The target is an ArsR/SmtB family transcription factor from Devosiaceae: MTTPSESKGDSNEQSLNDFAILFAALSDPVRLEIIARLAQEGELTVGDLSEPFAITAPAISRHLKVLETVGLIERRVDRQWRICSLHRAPLMKACTFMDKIARDTP

The starting binder is a nanobody (VHH): EVQLVESGGGLVQPGGSLRLSCAASGYTFSSSWIGWYRQAPGKGREFVAAILITGYTNYADSVKGRFTISRDNSKNTVYLQMNSLRAEDTAVYYCAAPVRGSRGLKYWGQGTQVTVSS

Modelled complex:
Amino acid sequence: MTTPSESKGDSNEQSLNDFAILFAALSDPVRLEIIARLAQEGELTVGDLSEPFAITAPAISRHLKVLETVGLIERRVDRQWRICSLHRAPLMKACTFMDKIARDTP
Amino acid sequence: EVQLVESGGGLVQPGGSLRLSCAASGYTFSSSWIGWYRQAPGKGREFVAAILITGYTNYADSVKGRFTISRDNSKNTVYLQMNSLRAEDTAVYYCAAPVRGSRGLKYWGQGTQVTVSS
Repeated sequence: MTTPSESKGDSNEQSLNDFAILFAALSDPVRLEIIARLAQEGELTVGDLSEPFAITAPAISRHLKVLETVGLIERRVDRQWRICSLHRAPLMKACTFMDKIARDTP
Repeated sequence: EVQLVESGGGLVQPGGSLRLSCAASGYTFSSSWIGWYRQAPGKGREFVAAILITGYTNYADSVKGRFTISRDNSKNTVYLQMNSLRAEDTAVYYCAAPVRGSRGLKYWGQGTQVTVSS
């Protein structure tokens, strides 16, 4: 099911807004570090993510919420552990979009 | 096989300086965060400094302004420059790097002794 209007303008505008929101979520060094660590180390607890950051626990939680809201991470409970994992699909879509722009020639 | 090897420890007077090195084999430091930790006699291992994937650095409050972590990607080596050393800095210093895909496990070096005494 596409948008109710099936309008190219509506669909294209929503997709660009989604990318803008995603890029805004990535425009912070702490959030970039979180994404990079999850990509390399696999799933990490909130405690693991807090280690070697020089910020407070509430500040980490706010960063995680921003990433979760845009669909870049998922959080779940496994027994007593709060576990964060990376969703790569939105990153892959953004990479494809940026690659098209970079390769487009007049 | 991953190996982390620390060097540069020694005996130094209070106020002195030392530069620790951590060289890696089987592990590429440029794509990972790297940390320095220390363990004083009778105490647990504590965080000292880290250089993040993004290049930002973080320090324990007790060493801020005195210690500087840096990375030389061409030598696959991380350094800890320690200035204005105090007796309470006496410890075995370890470098550590994350194990990929292993939920927070770290590779550790064997450690290098730093002794600060009059």

The site is a largely helical, acidic surface around a nonpolar patch at target P52 and F53. Binder W33, F47, A50 and L52 gather on this patch, and binder I53 and T54 in CDR2 hydrogen-bond to target E33. Binder Y37 and K106 hold target E51, while the middle of CDR3 runs past target Q40, E41 and E43. Numbering is sequential along each chain and follows no antibody scheme. All structures and binding changes here come from computation, with no measurement to confirm them.

S32N+I53L+G104N is predicted to bind more tightly than the starting design. Binder G104 only grazed the target, whereas N104 hydrogen-bonds to target T45 and D48 and rests against W81. Binder N32 gains a hydrogen bond to target E41 as binder W33 loses one, and L53 keeps the backbone bond to target E33. The new CDR3 contacts are a plausible source of the gain, but no mutation is isolated. All three carry forward in the running best.

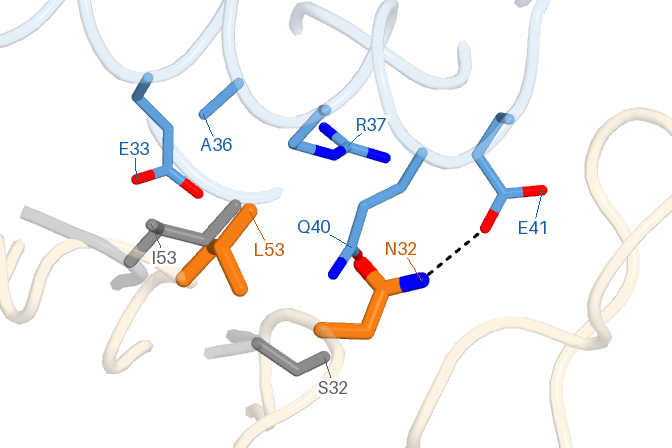
I53L and S32N near target E33, R37 and E41, with old side chains gray, new ones orange and target residues blue. Here and below, any dashes link polar atoms that lie close in one sampled model; the text follows the consensus of the predictions, so the two can differ.

L52Y is predicted to bind far more weakly than the running best, and no reliable bound arrangement emerges. The binder's leucine fits among target E33, P52 and F53. A larger, rigid ring with a polar tip probably suits that space poorly, and leucine stays.

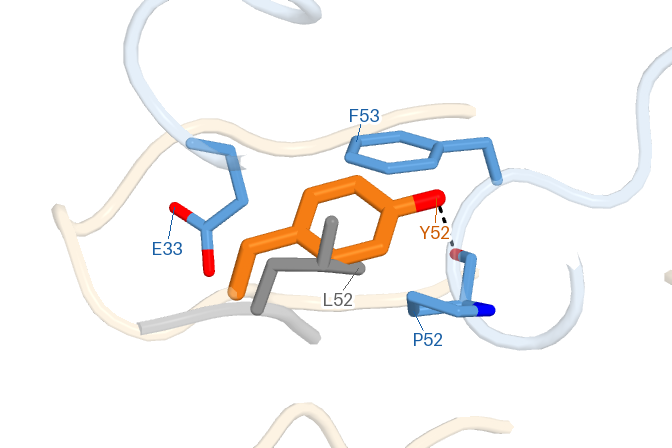
L52Y beside target E33, P52 and F53.

With F29V, the modelled interface improves. Neither residue at this CDR1 position makes steady contact with the target. Elsewhere, binder N32 gains a hydrogen bond to target R37, and binder N58 loses one to the backbone of target F53. The effect seems indirect, perhaps through the way CDR1 settles. V29 joins the running best.

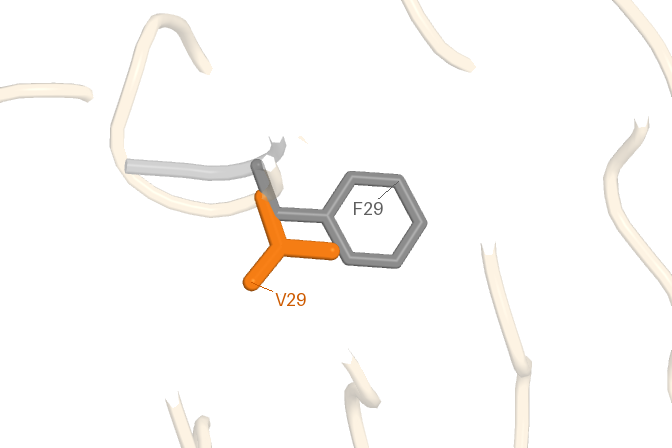
F29V, with no target residue close enough to draw.

For Y56S+N104M, predicted binding is much weaker, and the binder cannot be placed with confidence. Serine lacks the ring that binder Y56 lays against target P29. Methionine cannot reproduce the side-chain hydrogen bonds from binder N104 to target T45 and the D48 backbone. Either loss could matter, and neither mutation is kept.

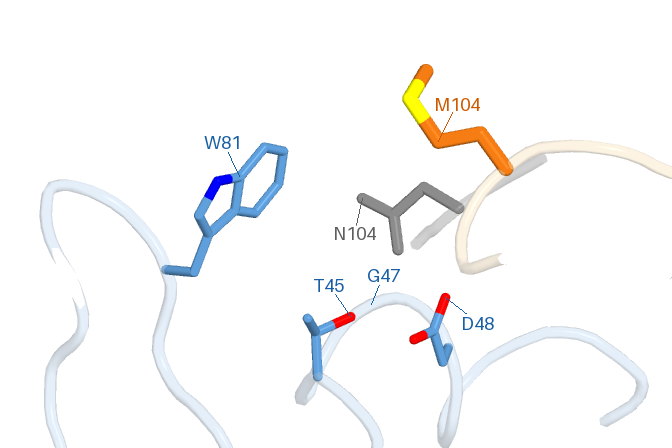
N104M near target T45, D48 and W81.

N58K+R103Y is predicted to bind more weakly. Binder K58 still touches target F53 but lacks the asparagine's hydrogen bond to the P52 backbone. Binder Y103 lies against target T45, W81 and I83, without the arginine's salt bridges to E43 and D78. Packing apparently does not make up for the polar contacts, and the pair is dropped.

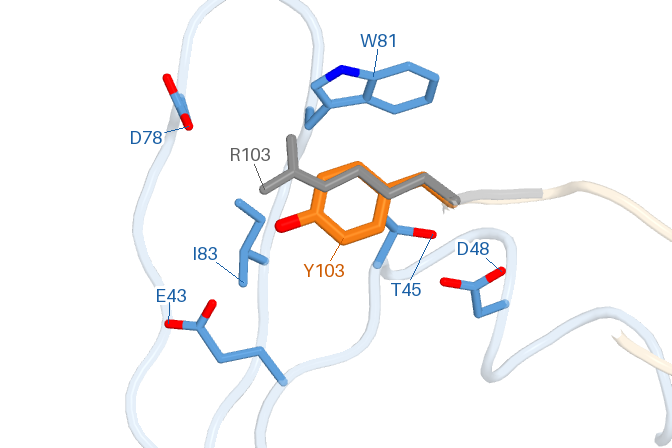
R103Y among target E43, T45, D78, W81 and I83.

I34V leaves predicted binding essentially unchanged. This CDR1 position has no steady target contact with either side chain, so removing one carbon seems to matter little. The running best keeps I34.

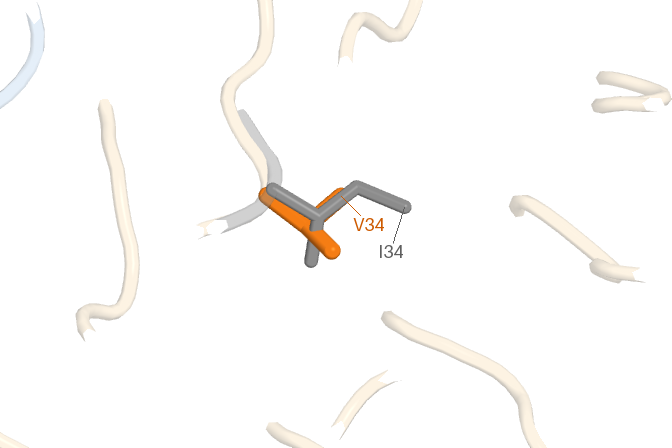
I34V, with no target residue near enough to appear.

With L53T+T54Y+P98I, the modelled interface deteriorates sharply. Binder T53 gives up the backbone bond to target E33 and the packing on A36 and R37. Binder Y54 reaches target A36 but loses the threonine's side-chain bond to E33. Binder I98 gains contact with target P52, while the hydrogen bonds from binder N32 to target E41 and from binder Y37 to target E51 disappear. The damage spreads beyond the mutated positions, and the variant is set aside.

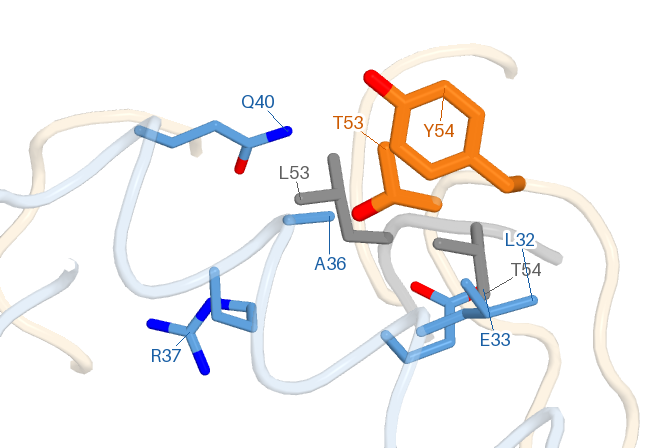
T54Y and L53T against target L32, E33, A36, R37 and Q40.

S31Q+T54I+N104T is expected to bind more weakly. Binder Q31 keeps the backbone bond to target Q40. Binder I54 trades a side-chain hydrogen bond with target E33 for packing on L32 and A36. Binder T104 holds none of the asparagine's contacts with target T45, D48 and W81. The losses at 54 and 104 are the likelier causes, though they cannot be separated, and nothing carries forward.

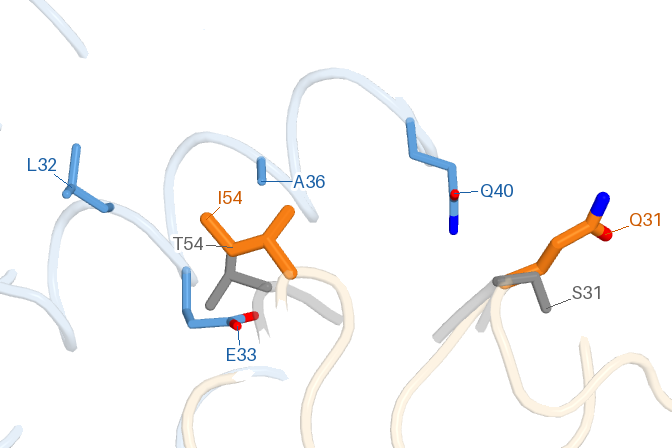
T54I and S31Q near target L32, E33, A36 and Q40.

Y56G+L105K is predicted to bind more tightly. Binder G56 gives up the contact with target P29, and binder K105 only brushes target D48, so direct contacts do not explain the result. Elsewhere, binder Y37 adds a hydrogen bond to the backbone of target E51 and binder L53 reaches target Q40, while binder R103 loses its salt bridge to target E43. Loop flexibility or added positive charge near an acidic surface may help. Both mutations enter the running best.

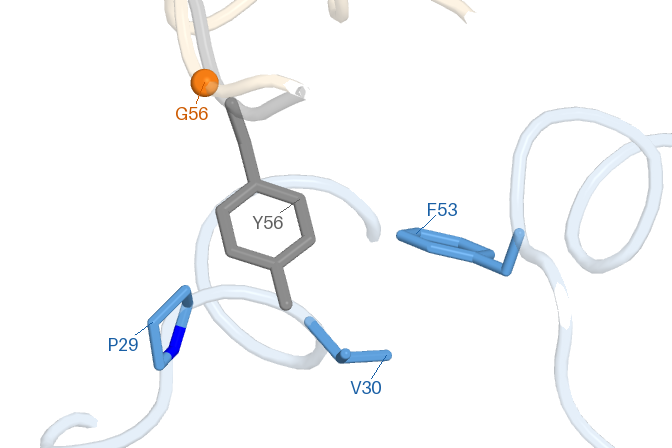
Y56G near target P29, V30 and F53.

With T54I+S102L+N104R, the modelled interface deteriorates. Binder L102 makes new contacts with target E43, L44, T45 and I83. However, binder I54 again lacks the side-chain bond to target E33, and binder R104 loses the bond to target T45 and the contact with W81. Added nonpolar contact seems a poor exchange for these hydrogen bonds, and the running best stands.

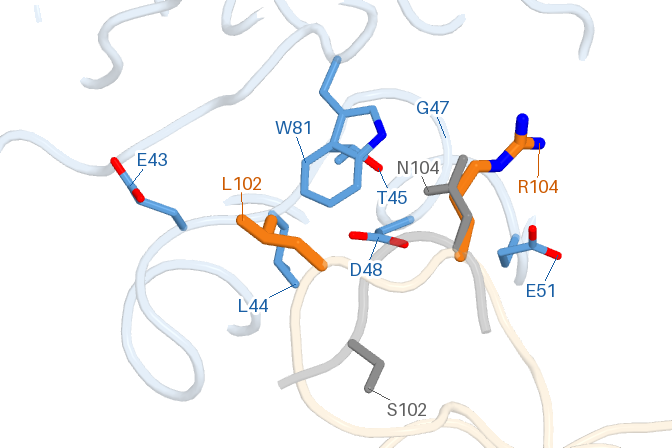
N104R and S102L near target E43, L44, T45, G47 and D48.

W33Y+L52K is predicted to bind far more weakly and yields no dependable model of the complex. In the running best, binder W33 and L52 both press on target P52. Tyrosine offers less ring surface than tryptophan, and lysine would bring a charge to the nonpolar patch. Either could be responsible, and both are discarded.

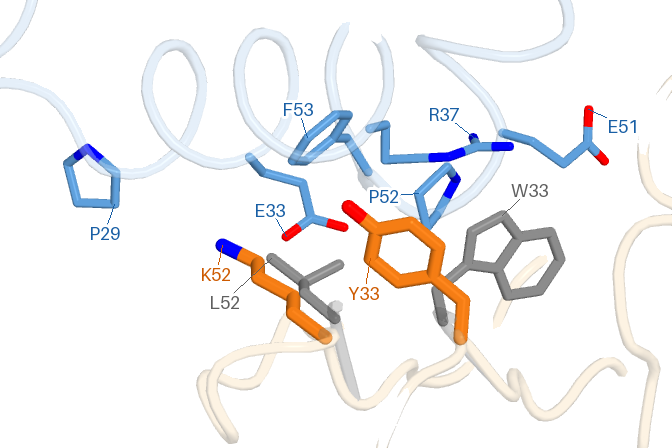
W33Y and L52K, laid onto the earlier design's pose, near target E33, R37, E51, P52 and F53.

For S31N+L52G+P98R, computed binding is far weaker, with the binder's position left uncertain. Glycine removes the side chain that binder L52 sets against target P52 and F53. Arginine at binder 98 would add bulk and positive charge near target R37. Binder S31 bonds through its backbone, making it a less obvious suspect. None of the three is retained.

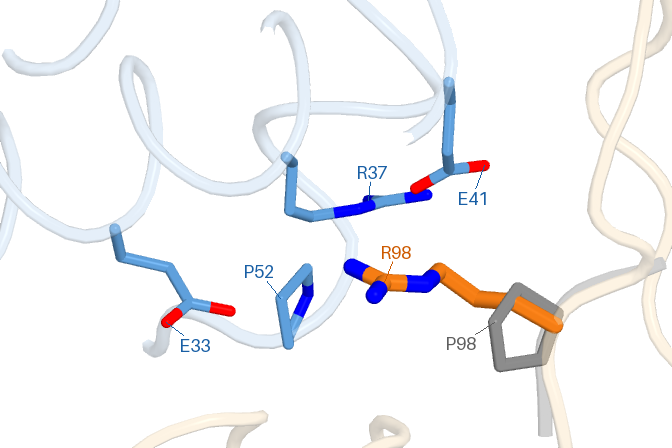
P98R, laid onto the earlier design's pose, near target E33, R37, E41 and P52.

L52M is predicted to bind more weakly. Methionine touches the same target residues as leucine, E33, P52 and F53, so the contacts alone do not explain the change. The branched, less flexible leucine may fill the space better, and it stays in the running best.

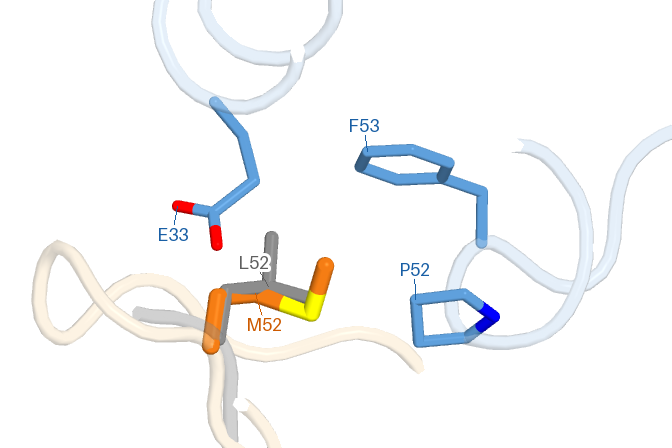
L52M against target E33, P52 and F53.

W33R+K106N is expected to bind much more weakly, and no convincing complex forms. Arginine at binder 33 would replace a broad aromatic face with a positive charge beside target R37. Neutral asparagine cannot maintain the salt bridge from binder K106 to target E51. Both original residues contact that glutamate, so the losses may compound. The pair is rejected.

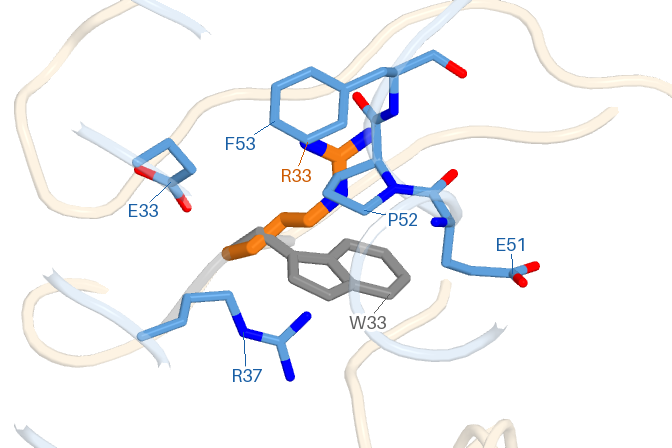
W33R, laid onto the earlier design's pose, beside target R37, E51 and P52.

With L53P+K106R, predicted binding is far weaker, and the binding geometry is unresolved. Proline has no backbone NH to donate and restricts the loop, which probably disrupts the bond from binder 53 to target E33. Arginine at binder 106 preserves the charge facing target E51 and looks milder, but it is not tested alone. Neither is adopted.

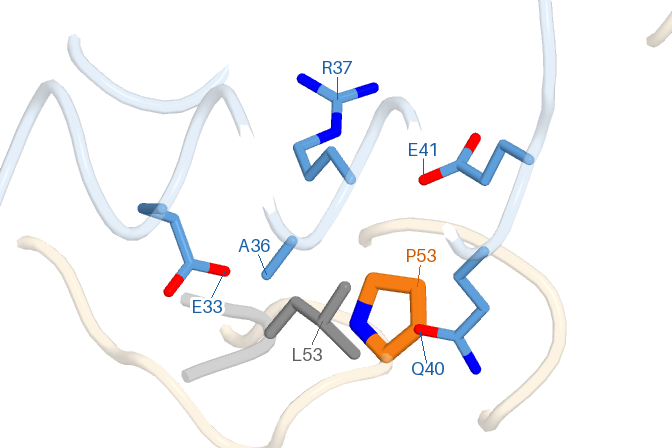
L53P near target E33, A36, R37 and Q40.

With R103V, the modelled interface deteriorates greatly. Valine still touches target T45 and W81 but cannot form the salt bridge to D78, and binder Y37 loses its bond to the backbone of target E51. The arginine's reach and charge appear valuable despite the nearby positive charge of target R76, and R103 remains.

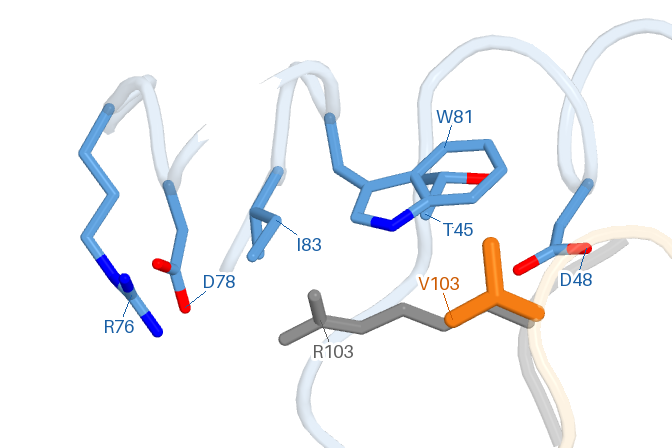
R103V among target T45, R76, D78 and W81.

L53A is predicted to bind far more weakly, with no trustworthy placement on the target. Alanine could still make a backbone bond to target E33, but it is too short to cover A36, R37 and Q40 as leucine does. This suggests that binder 53 needs nonpolar bulk against the helix as well as its backbone bond. L53 is retained.

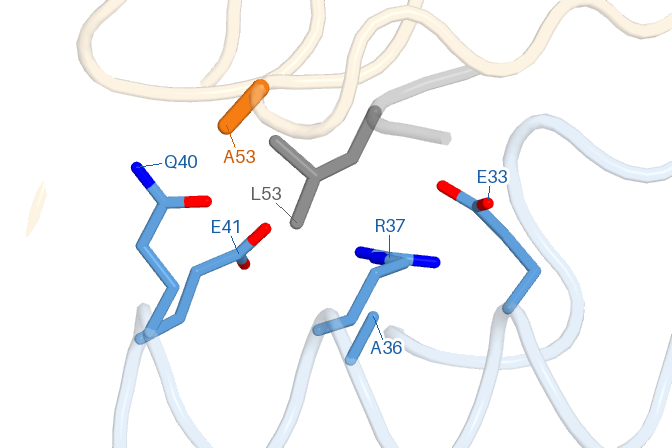
L53A facing target E33, A36, R37 and Q40.

For W33L, the modelled interface deteriorates severely. Leucine keeps contact with target R37 and P52 but no longer reaches E51. Binder N32 loses its hydrogen bonds to target R37 and E41, and new CDR3 contacts with target E41 do not compensate. The large indole probably both fills this space and positions its neighbours, and W33 stays.

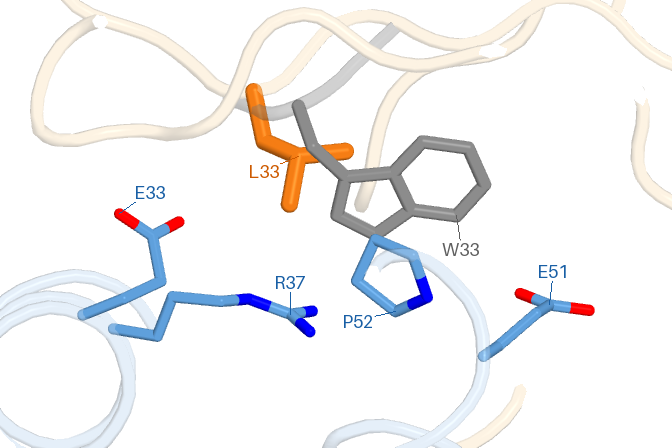
W33L beside target R37, E51 and P52.

R103G is predicted to bind much more weakly and is not kept. Glycine loses the salt bridge to target D78 and the packing on T45 and W81. Neighbouring binder N104 also lets go of target T45 and W81, which suggests that the side chain at 103 helps hold this stretch of CDR3 in place.

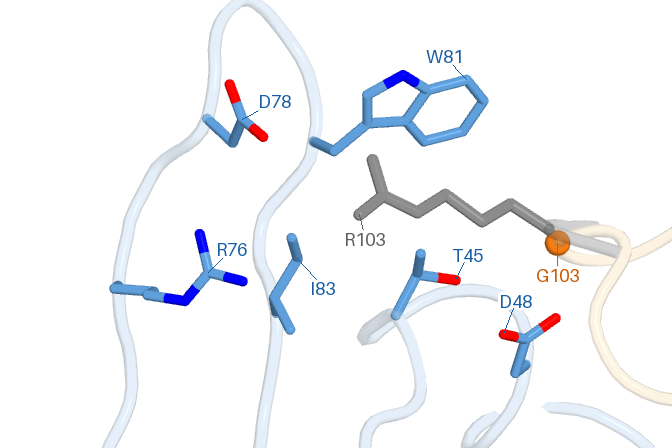
R103G near target T45, D48, D78 and W81.

The best design overall carries F29V+S32N+I53L+Y56G+G104N+L105K: EVQLVESGGGLVQPGGSLRLSCAASGYTVSSNWIGWYRQAPGKGREFVAAILLTGGTNYADSVKGRFTISRDNSKNTVYLQMNSLRAEDTAVYYCAAPVRGSRNKKYWGQGTQVTVSS

It is predicted to bind far more tightly than the starting design, with moderate confidence in the modelled interface.

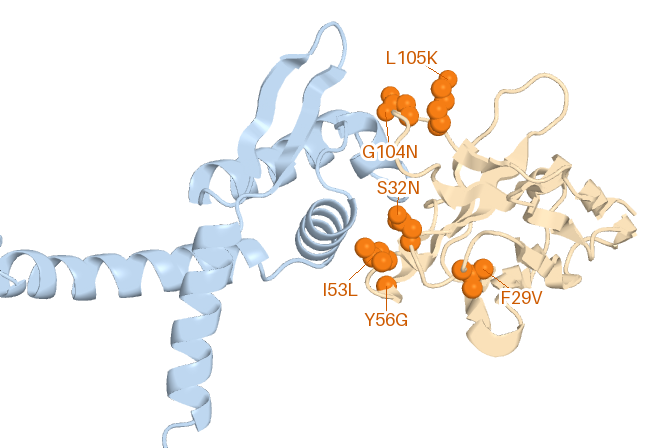
The whole final complex, with the target pale blue, the binder pale orange and the side chains that differ from the start as orange spheres.

The predictions favor a closely fitted nonpolar centre. Binder 33 does best as tryptophan, spanning target R37, E51 and P52. Binder 52 does best as leucine on target P52 and F53, where even methionine falls short. Binder 53 calls for a sizeable aliphatic side chain against target A36 and R37, with its backbone free to bond to E33.

Around that centre, the favored designs meet the target's acidic and polar groups with specific partners. Binder T54 bonds to target E33, binder N32 to target R37 and E41, and binder Y37 and K106 to target E51. In CDR3, R103 pairs with target D78, and N104 bonds to target T45 and D48. Single mutations support R103, whereas evidence for N32, T54, N104 and K106 comes from combined mutations, and Y37 is never varied. Away from direct contact, the predictions favor binder V29, and G56 together with K105.

They argue against shrinking or charging the nonpolar centre, putting tyrosine at binder 52, removing the arginine at 103, and exchanging the hydrogen bonds at 54 and 104 for extra bulk.